The surface we are looking at is an exposed strand edge, with a loop at one end, a short helix to one side and a neighbouring strand to the other. It belongs to our target, a protease complex subunit PrcB family protein from Marinobacter, and it is covered by a 73-residue minibinder.

Here is the target sequence, which may be one domain of the protein: MMRAGSLALALTLVSGCVADPSVADGAEVRVVTSKTQCGLTAPGLVLARNAAEWHALTGSVSGQLPDWPDVANQWLLVASLGQQTTGGHSIGFISADRDGQDLSIEVKVTHPAPDAMVTQMITSPCLVMAIPANDWHRVRVNGEAPFPMSRMHP

And here is the starting binder: QNDFEIEFEREDEDGDYDVYFRLTLSNGLILDFLENDNAFEELEAIAKAFLSEKGMEEFERQFKEELEEFLAQ

In silico complex, binder last:
Amino acid sequence: MMRAGSLALALTLVSGCVADPSVADGAEVRVVTSKTQCGLTAPGLVLARNAAEWHALTGSVSGQLPDWPDVANQWLLVASLGQQTTGGHSIGFISADRDGQDLSIEVKVTHPAPDAMVTQMITSPCLVMAIPANDWHRVRVNGEAPFPMSRMHP
Amino acid sequence: QNDFEIEFEREDEDGDYDVYFRLTLSNGLILDFLENDNAFEELEAIAKAFLSEKGMEEFERQFKEELEEFLAQ
């Protein structure tokens, strides 16, 4: 749990209960968008490394995926829920951290309650994130089903 | 020349396992889909945007062959 925090001296200035609001900078994961109609019908991860790869993907699916963001040294990672038979399903970003050489991303998957009133239309929800192109060996997306999923750096 | 690379992977999950269909295309796009009713059709639809007609024939052939080998393990 707490690595060395079990020492009563955890009151030291360096070990205070400081929540570092800038921790996100260390992980360098940025949410580009979350959409209910991405056009991806299978649950999974898609990794695009440049604008050409991204544009080829967006041209091959019938969804509302964003433009390539044109940020150096970043790739796009899509976390797809796949096709859903109704509205009310979504995926959102919670946090990202480094865990050793892993880039660990936490997501929240939302499904409607069994008796909820939902739109009767097919949807294809996803979360699009910009992640560092380098300096990780594995990216792991954790959350409710269909996650966790992971991908080794190419 | 590798226009694509196909991979199947099992990941154990609490007494059950998940099968992933991974496709890496020659342009560098990487797809890792959890096996379900839509996964092959989604991979095929996306691959058609990148591969020639001959490349698609080889993709379909290799996918079937490698899946059969994977399932036989």
């Amino acid at each position: 749990m707490m690595r060395a925090g079990s020492l009563a001296l955890a009151l030291t200035l360096v070990s205070g209960c400081v929540a570092d609001p800038s921790v996100a900078d260390g992980a360098e994961v940025r949410v580009v968008t979350s959409k209910t109609q991405c056009g991806l019908t299978a649950p999974g991860l898609v990794l695009a490394r440049n604008a050409a790869e991204w544009h080829a993907l967006t041209g091959s699916v019938s969804g509302q995926l964003p433009d390539w963001p044109d940020v150096a040294n970043q790739w796009l990672l899509v976390a797809s829920l796949g096709q859903q038979t109704t509205g009310g399903h979504s995926i959102g970003f919670i946090s990202a951290d480094r865990d050793g050489q892993d880039l660990s991303i936490e997501v929240k998957v939302t499904h409607p309650a069994p008796d909820a009133m939902v739109t009767q239309m097919i949807t294809s929800p996803c979360l699009v994130m910009a992640i560092p192109a380098n300096d990780w060996h594995r990216v792991r997306v954790n959350g409710e089903a269909p996650f966790p999923m992971s991908r080794m750096h190419p | 020349q590798n226009d694509f690379e196909i991979e199947f992977e099992r990941e154990d999950e609490d007494g059950d396992y998940d099968v992933y269909f991974r496709l890496t295309l020659s342009n560098g796009l990487i797809l890792d889909f959890l096996e379900n009713d839509n996964a092959f059709e989604e991979l095929e639809a996306i691959a058609k945007a990148f591969l020639s007609e001959k490349g698609m024939e080889e993709f379909e052939r290799q996918f079937k062959e490698e899946l059969e080998e994977f399932l036989a393990q």

The binder lays its third strand along that edge, pairing the backbones of I30, D32 and L34 with target L47, L45 and P43. Its first helix runs from the target loop around T41 toward the target helix around A56. Each trial alters the best design so far, which we will call the incumbent. All the structures and shifts in binding are computed, not measured.

In trial 1, E42→Q likely favors complex formation, and by a large margin. The glutamate, in the binder's first helix, rests against target L40, T41 and A42 and hydrogen bonds to the backbone and side chain of T41. Glutamine keeps those bonds but packs only against L40, so the contacts alone don't explain the gain. Perhaps a neutral amide is easier than a carboxylate to draw out of water here. We carry Q42 forward.

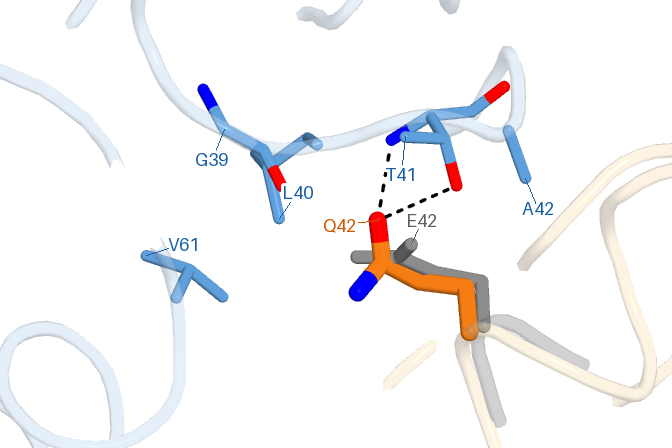
E42→Q beside target L40, T41 and A42, with the old side chain gray, the new one orange and target residues blue. Throughout, dashed lines are the polar contacts of just the one model drawn; the text counts only contacts that most of the models share.

If we introduce N27→H in trial 2, what we see is much looser predicted binding. The asparagine, in a binder loop, only grazes target N50 and E53, yet with histidine the binder cannot be placed reliably. The loop may need asparagine for its shape, though that is a guess. N27 stays.

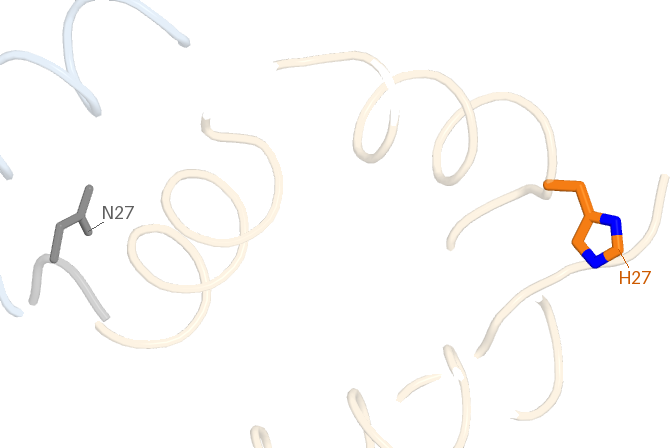
N27→H laid onto the earlier design's pose, with no target residue near enough to draw.

Trial 3 sets D32→Q against the target, with essentially no predicted effect. The backbone still pairs with target L45, while the side chain exchanges its salt bridge to target R151 for a hydrogen bond to the backbone of S150. One polar contact may be standing in for another. The incumbent keeps D32.

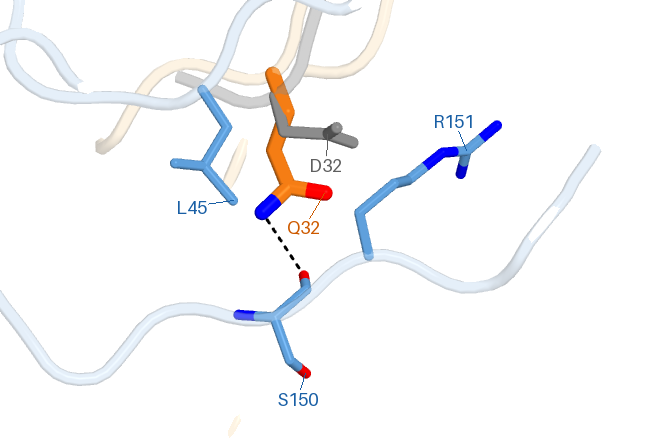
D32→Q with target L45, S150 and R151.

When L29→E is tested in trial 4, it should come out far behind the incumbent. This leucine, early in the binder's third strand, nestles against target A48, E53 and L57. Glutamate leaves us without a dependable model of the complex. It would put a charge in a largely nonpolar spot, next to the acidic E53, and both are plausible costs. We keep leucine.

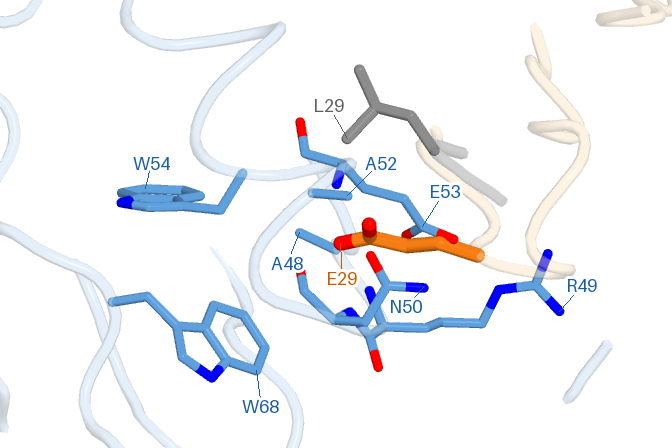
L29→E laid onto the earlier design's pose, near target A48, R49, E53 and W54.

A note on L34→Y, trial 5: predicted binding goes down. At the far end of the same strand, either residue bonds through its backbone to target P43. But leucine also leans on that proline, whereas tyrosine lies against target M149, and binder I46 shifts from target L57 to V61. The larger ring may be nudging the binder out of its seat, and L34 remains.

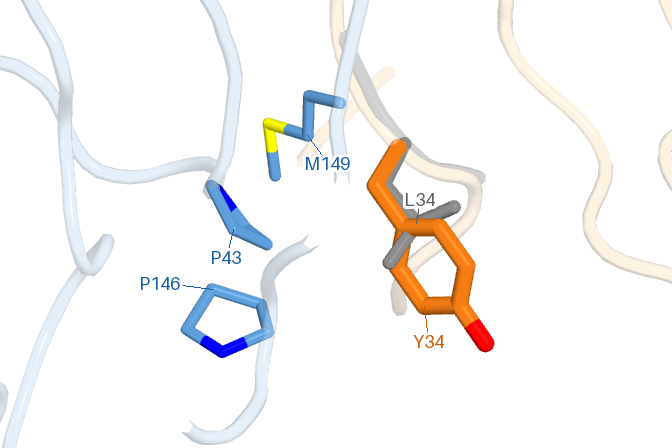
L34→Y with target P43, P146 and M149.

Trial 6 assesses F33→M together with Q42→W, and this variant is predicted to bind far less strongly than the incumbent. Binder F33, in the third strand, covers target A42 and V46, while Q42 bonds to target T41. With both replaced, no trustworthy arrangement emerges. Tryptophan could crowd the loop, or methionine could cover the patch poorly; we cannot separate them, and neither is kept.

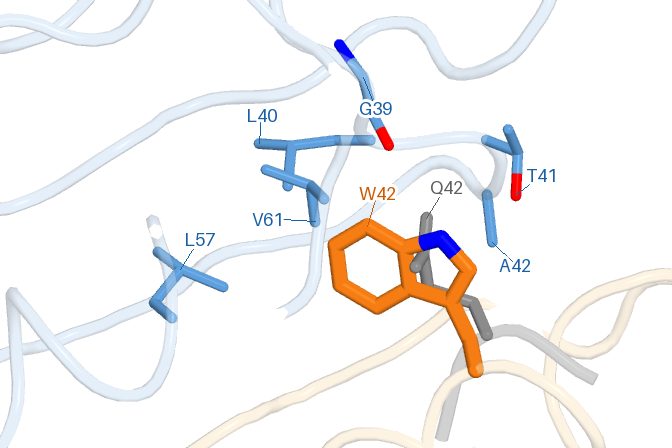
Q42→W among target G39, L40, T41, A42, L57 and V61.

In trial 7, F50→N likely favors complex formation. Phenylalanine, in the binder's first helix, simply rests on target A56. Asparagine holds that contact and adds hydrogen bonds to the A56 backbone and to target S60. Elsewhere, binder L29 reaches A56 and Q42 bonds to the backbone of target G39, although binder G28 and I46 let go of target R49 and L57. A small amide seems to suit the polar groups at this end of the target helix. N50 joins Q42 in the incumbent.

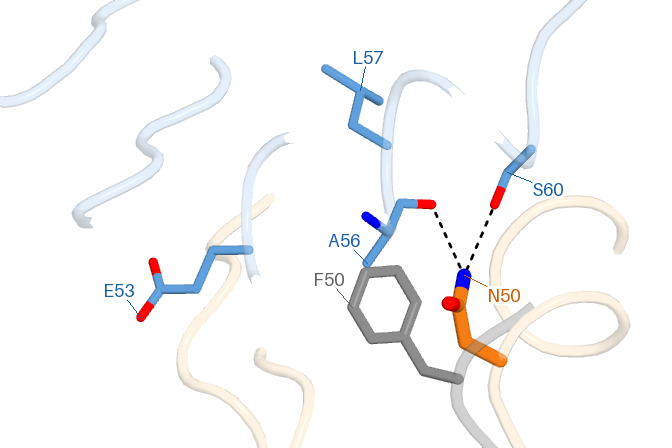
F50→N with target E53, A56, L57 and S60.

If we introduce Q42→E in trial 8, we should see looser binding. Glutamate still bonds to target T41, but the bond to the G39 backbone goes, as does the contact between binder I46 and target V61. An amide can donate a hydrogen bond to a backbone carbonyl, which a carboxylate cannot. That may be only part of the story, since glutamine leads in trial 1 without the G39 bond. Q42 stays.

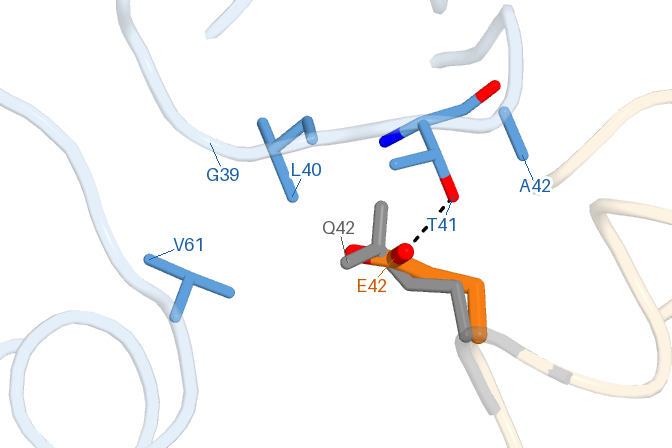
Q42→E with target G39, L40, T41, A42 and V61.

Trial 9 puts Q42→Y against the target, and the prediction is strongly unfavorable. Tyrosine lies against target L40, A42 and V61 but gives up the hydrogen bonds to G39 and T41. Binder I30 and I46 also lose their packing against target L47 and V61. Apparently a broad ring is a poor substitute for polar contacts with this loop, and we keep glutamine.

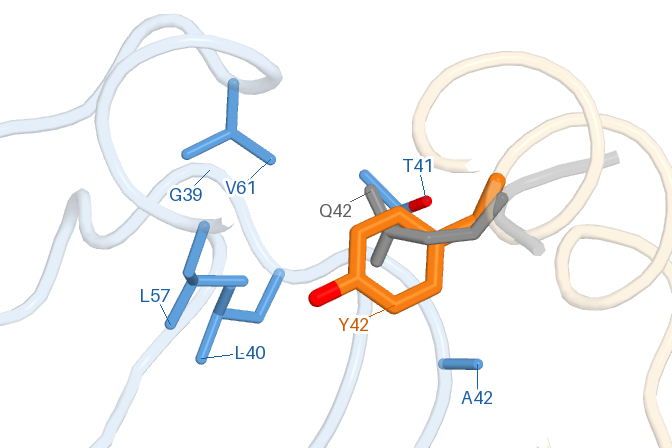
Q42→Y with target G39, L40, T41, A42 and V61.

If L25→V and D32→E are tested together, as in trial 10, they should finish far behind the incumbent. L25, in the binder's second strand, only brushes target A56, and D32 forms the salt bridge with target R151. The variant settles into no convincing position. Valine might disturb the binder's own core, or the longer acid might fit badly, but neither change is isolated. Both are dropped.

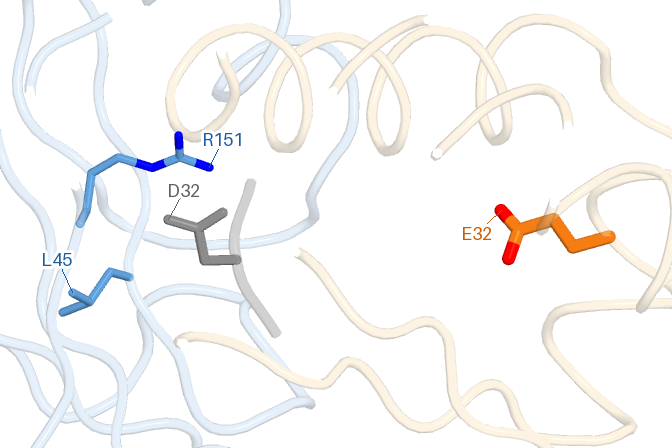
D32→E laid onto the earlier design's pose, beside target L45 and R151.

For L29→I, trial 11, note that computed binding goes down. Leucine touches target A48, E53, A56 and L57. Isoleucine keeps E53 and L57 and picks up V46, but misses both alanines, and binder N27 leaves E53. These side chains are the same size and similarly greasy, so the position of the branch probably matters. L29 is retained.

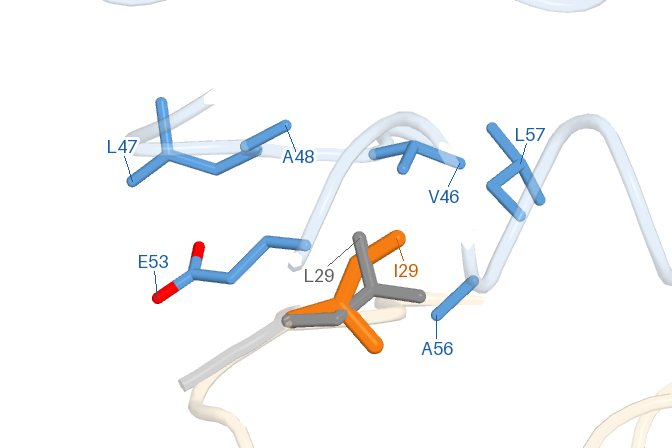
L29→I with target V46, A48, E53, A56 and L57.

Trial 12 assesses L29→N, and the variant is expected to bind much less strongly than the incumbent. Of the leucine's partners, only target E53 remains, and binder N27, Q42 and I46 lose contacts too. Taken with glutamate and isoleucine, this suggests that the site asks first for a nonpolar side chain, then for leucine's particular shape. The incumbent stands.

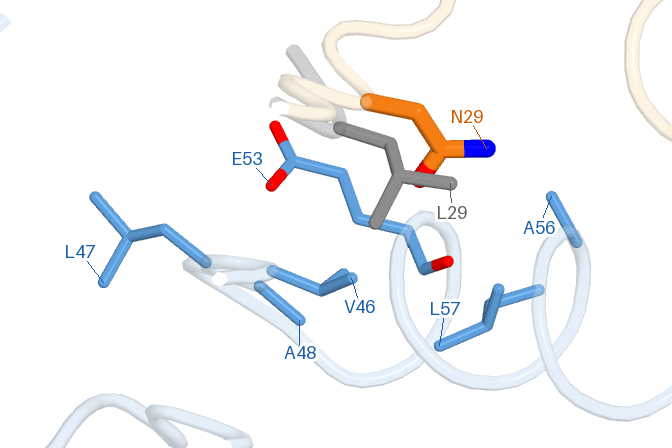
L29→N with target A48, E53, A56 and L57.

In trial 13, the pair D16→G and A49→K likely favors complex formation. Position 16, in a binder loop, makes no lasting contact with the target before or after. Position 49, in the first helix, touches target S60 as either alanine or lysine. So the contacts offer no explanation. Glycine may ease a turn, and both changes make an acidic binder less negative, but we cannot credit either alone. Both go forward.

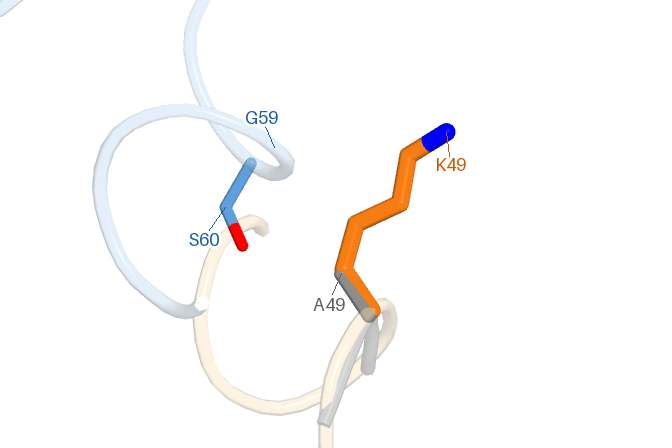
A49→K beside target G59 and S60.

If we introduce D32→L in trial 14, what we expect is looser binding. The backbone pairing with target L45 survives, but the salt bridge to target R151 disappears and nothing replaces it. Recall that glutamine, on an earlier incumbent, also loses the bridge, yet finds a hydrogen bond and holds level. The position seems to need a polar partner more than a charge as such. We keep D32.

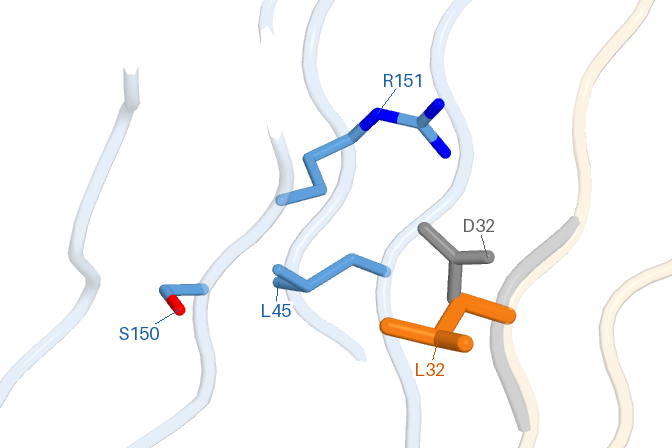
D32→L with target L45, S150 and R151.

Trial 15 sets I30→S against the target: little or no predicted effect. Isoleucine, in the third strand, lies against target L47 and P154. Serine gives up that packing, keeps the backbone pairing with L47 and hydrogen bonds to target R151. That arginine loses its salt bridge with binder D32, but is also no longer close to the like charge of binder R22. The gains and losses may cancel, and I30 stays.

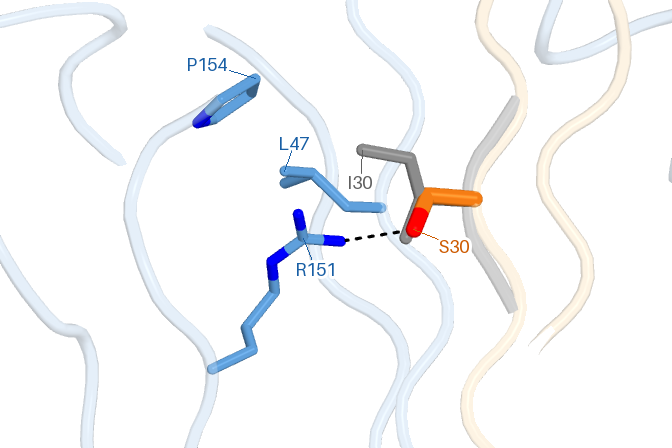
I30→S with target L47, R151 and P154.

When R22→S and I30→S are tested together in trial 16, they should come out behind the incumbent. S30 makes the same contacts as before, while S22, in the binder's second strand, removes a positive charge near target R151 and makes no stable contact itself. Since I30→S alone is level, the loss points to R22→S, at least in this pairing. The contacts don't say why; arginine may help support the binder's own sheet. Neither change is adopted.

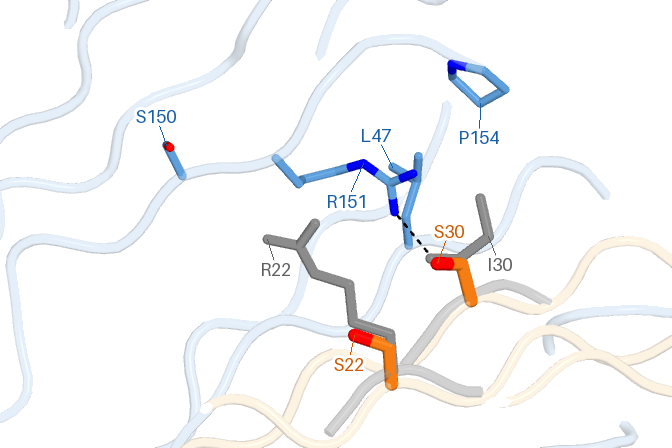
R22→S and I30→S with target L47, S150, R151 and P154.

A note on N50→S, trial 17: predicted binding drops sharply. Asparagine bonds to target S60 and the backbone of A56, whereas serine has no persistent contact with the target. Binder L29, L34 and I46 also slip off target A56, M149 and V61, respectively. Serine is polar, but presumably too short to span the gap. We keep N50.

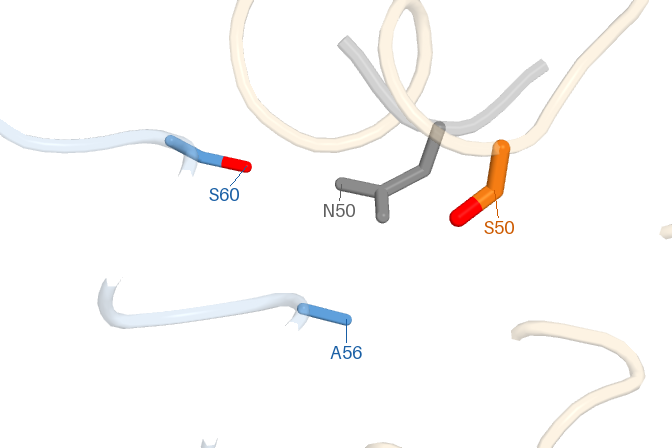
N50→S beside target A56 and S60.

Trial 18 assesses F33→H with N50→Y, and the variant is modelled as binding far less strongly than the incumbent. Binder F33 sits on target A42 and N50 bonds to the target helix; once they are changed, the binder's placement is uncertain. Histidine makes a nonpolar contact more polar, and tyrosine puts a ring where an amide fits. Either or both could be responsible, and the incumbent is unchanged.

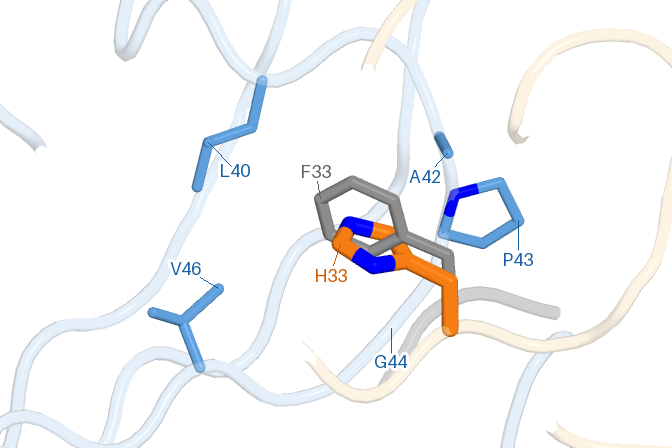
F33→H among target L40, A42, P43, G44 and V46.

The best design overall therefore carries D16→G, E42→Q, A49→K and F50→N. It is predicted to bind far better than the starting design, and its interface is modelled with confidence.

Here is its sequence: QNDFEIEFEREDEDGGYDVYFRLTLSNGLILDFLENDNAFEQLEAIAKKNLSEKGMEEFERQFKEELEEFLAQ

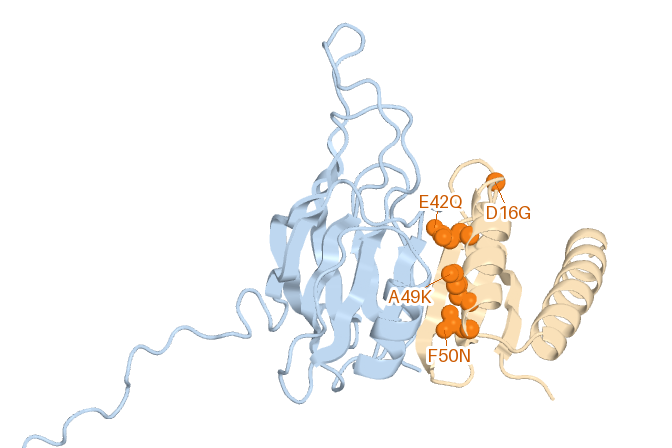
The whole final complex, with the target pale blue, the binder pale orange and side chains that differ from the start as orange spheres.

So what does this target want? The predictions favor a binder strand paired with target P43, L45 and L47, with nonpolar side chains of the appropriate shape at its ends: leucine at binder position 29, against target A48 and the helix, and leucine over tyrosine at 34. Between them there is more freedom. Position 30 accepts isoleucine or serine, and 32 accepts aspartate or glutamine. Binder N27 is worth preserving, as probably is R22; F33 may be too, though it is never changed alone.

On the binder's helix, the predictions favor neutral amides: glutamine at 42 for the target loop around T41, and asparagine at 50 for target A56 and S60. Glycine at 16 and lysine at 49 are supported only as a pair. What they counsel against is a polar or beta-branched residue at 29, leucine at 32, an acid at 42, a side chain too short to reach at 50, and an aromatic ring in place of either amide.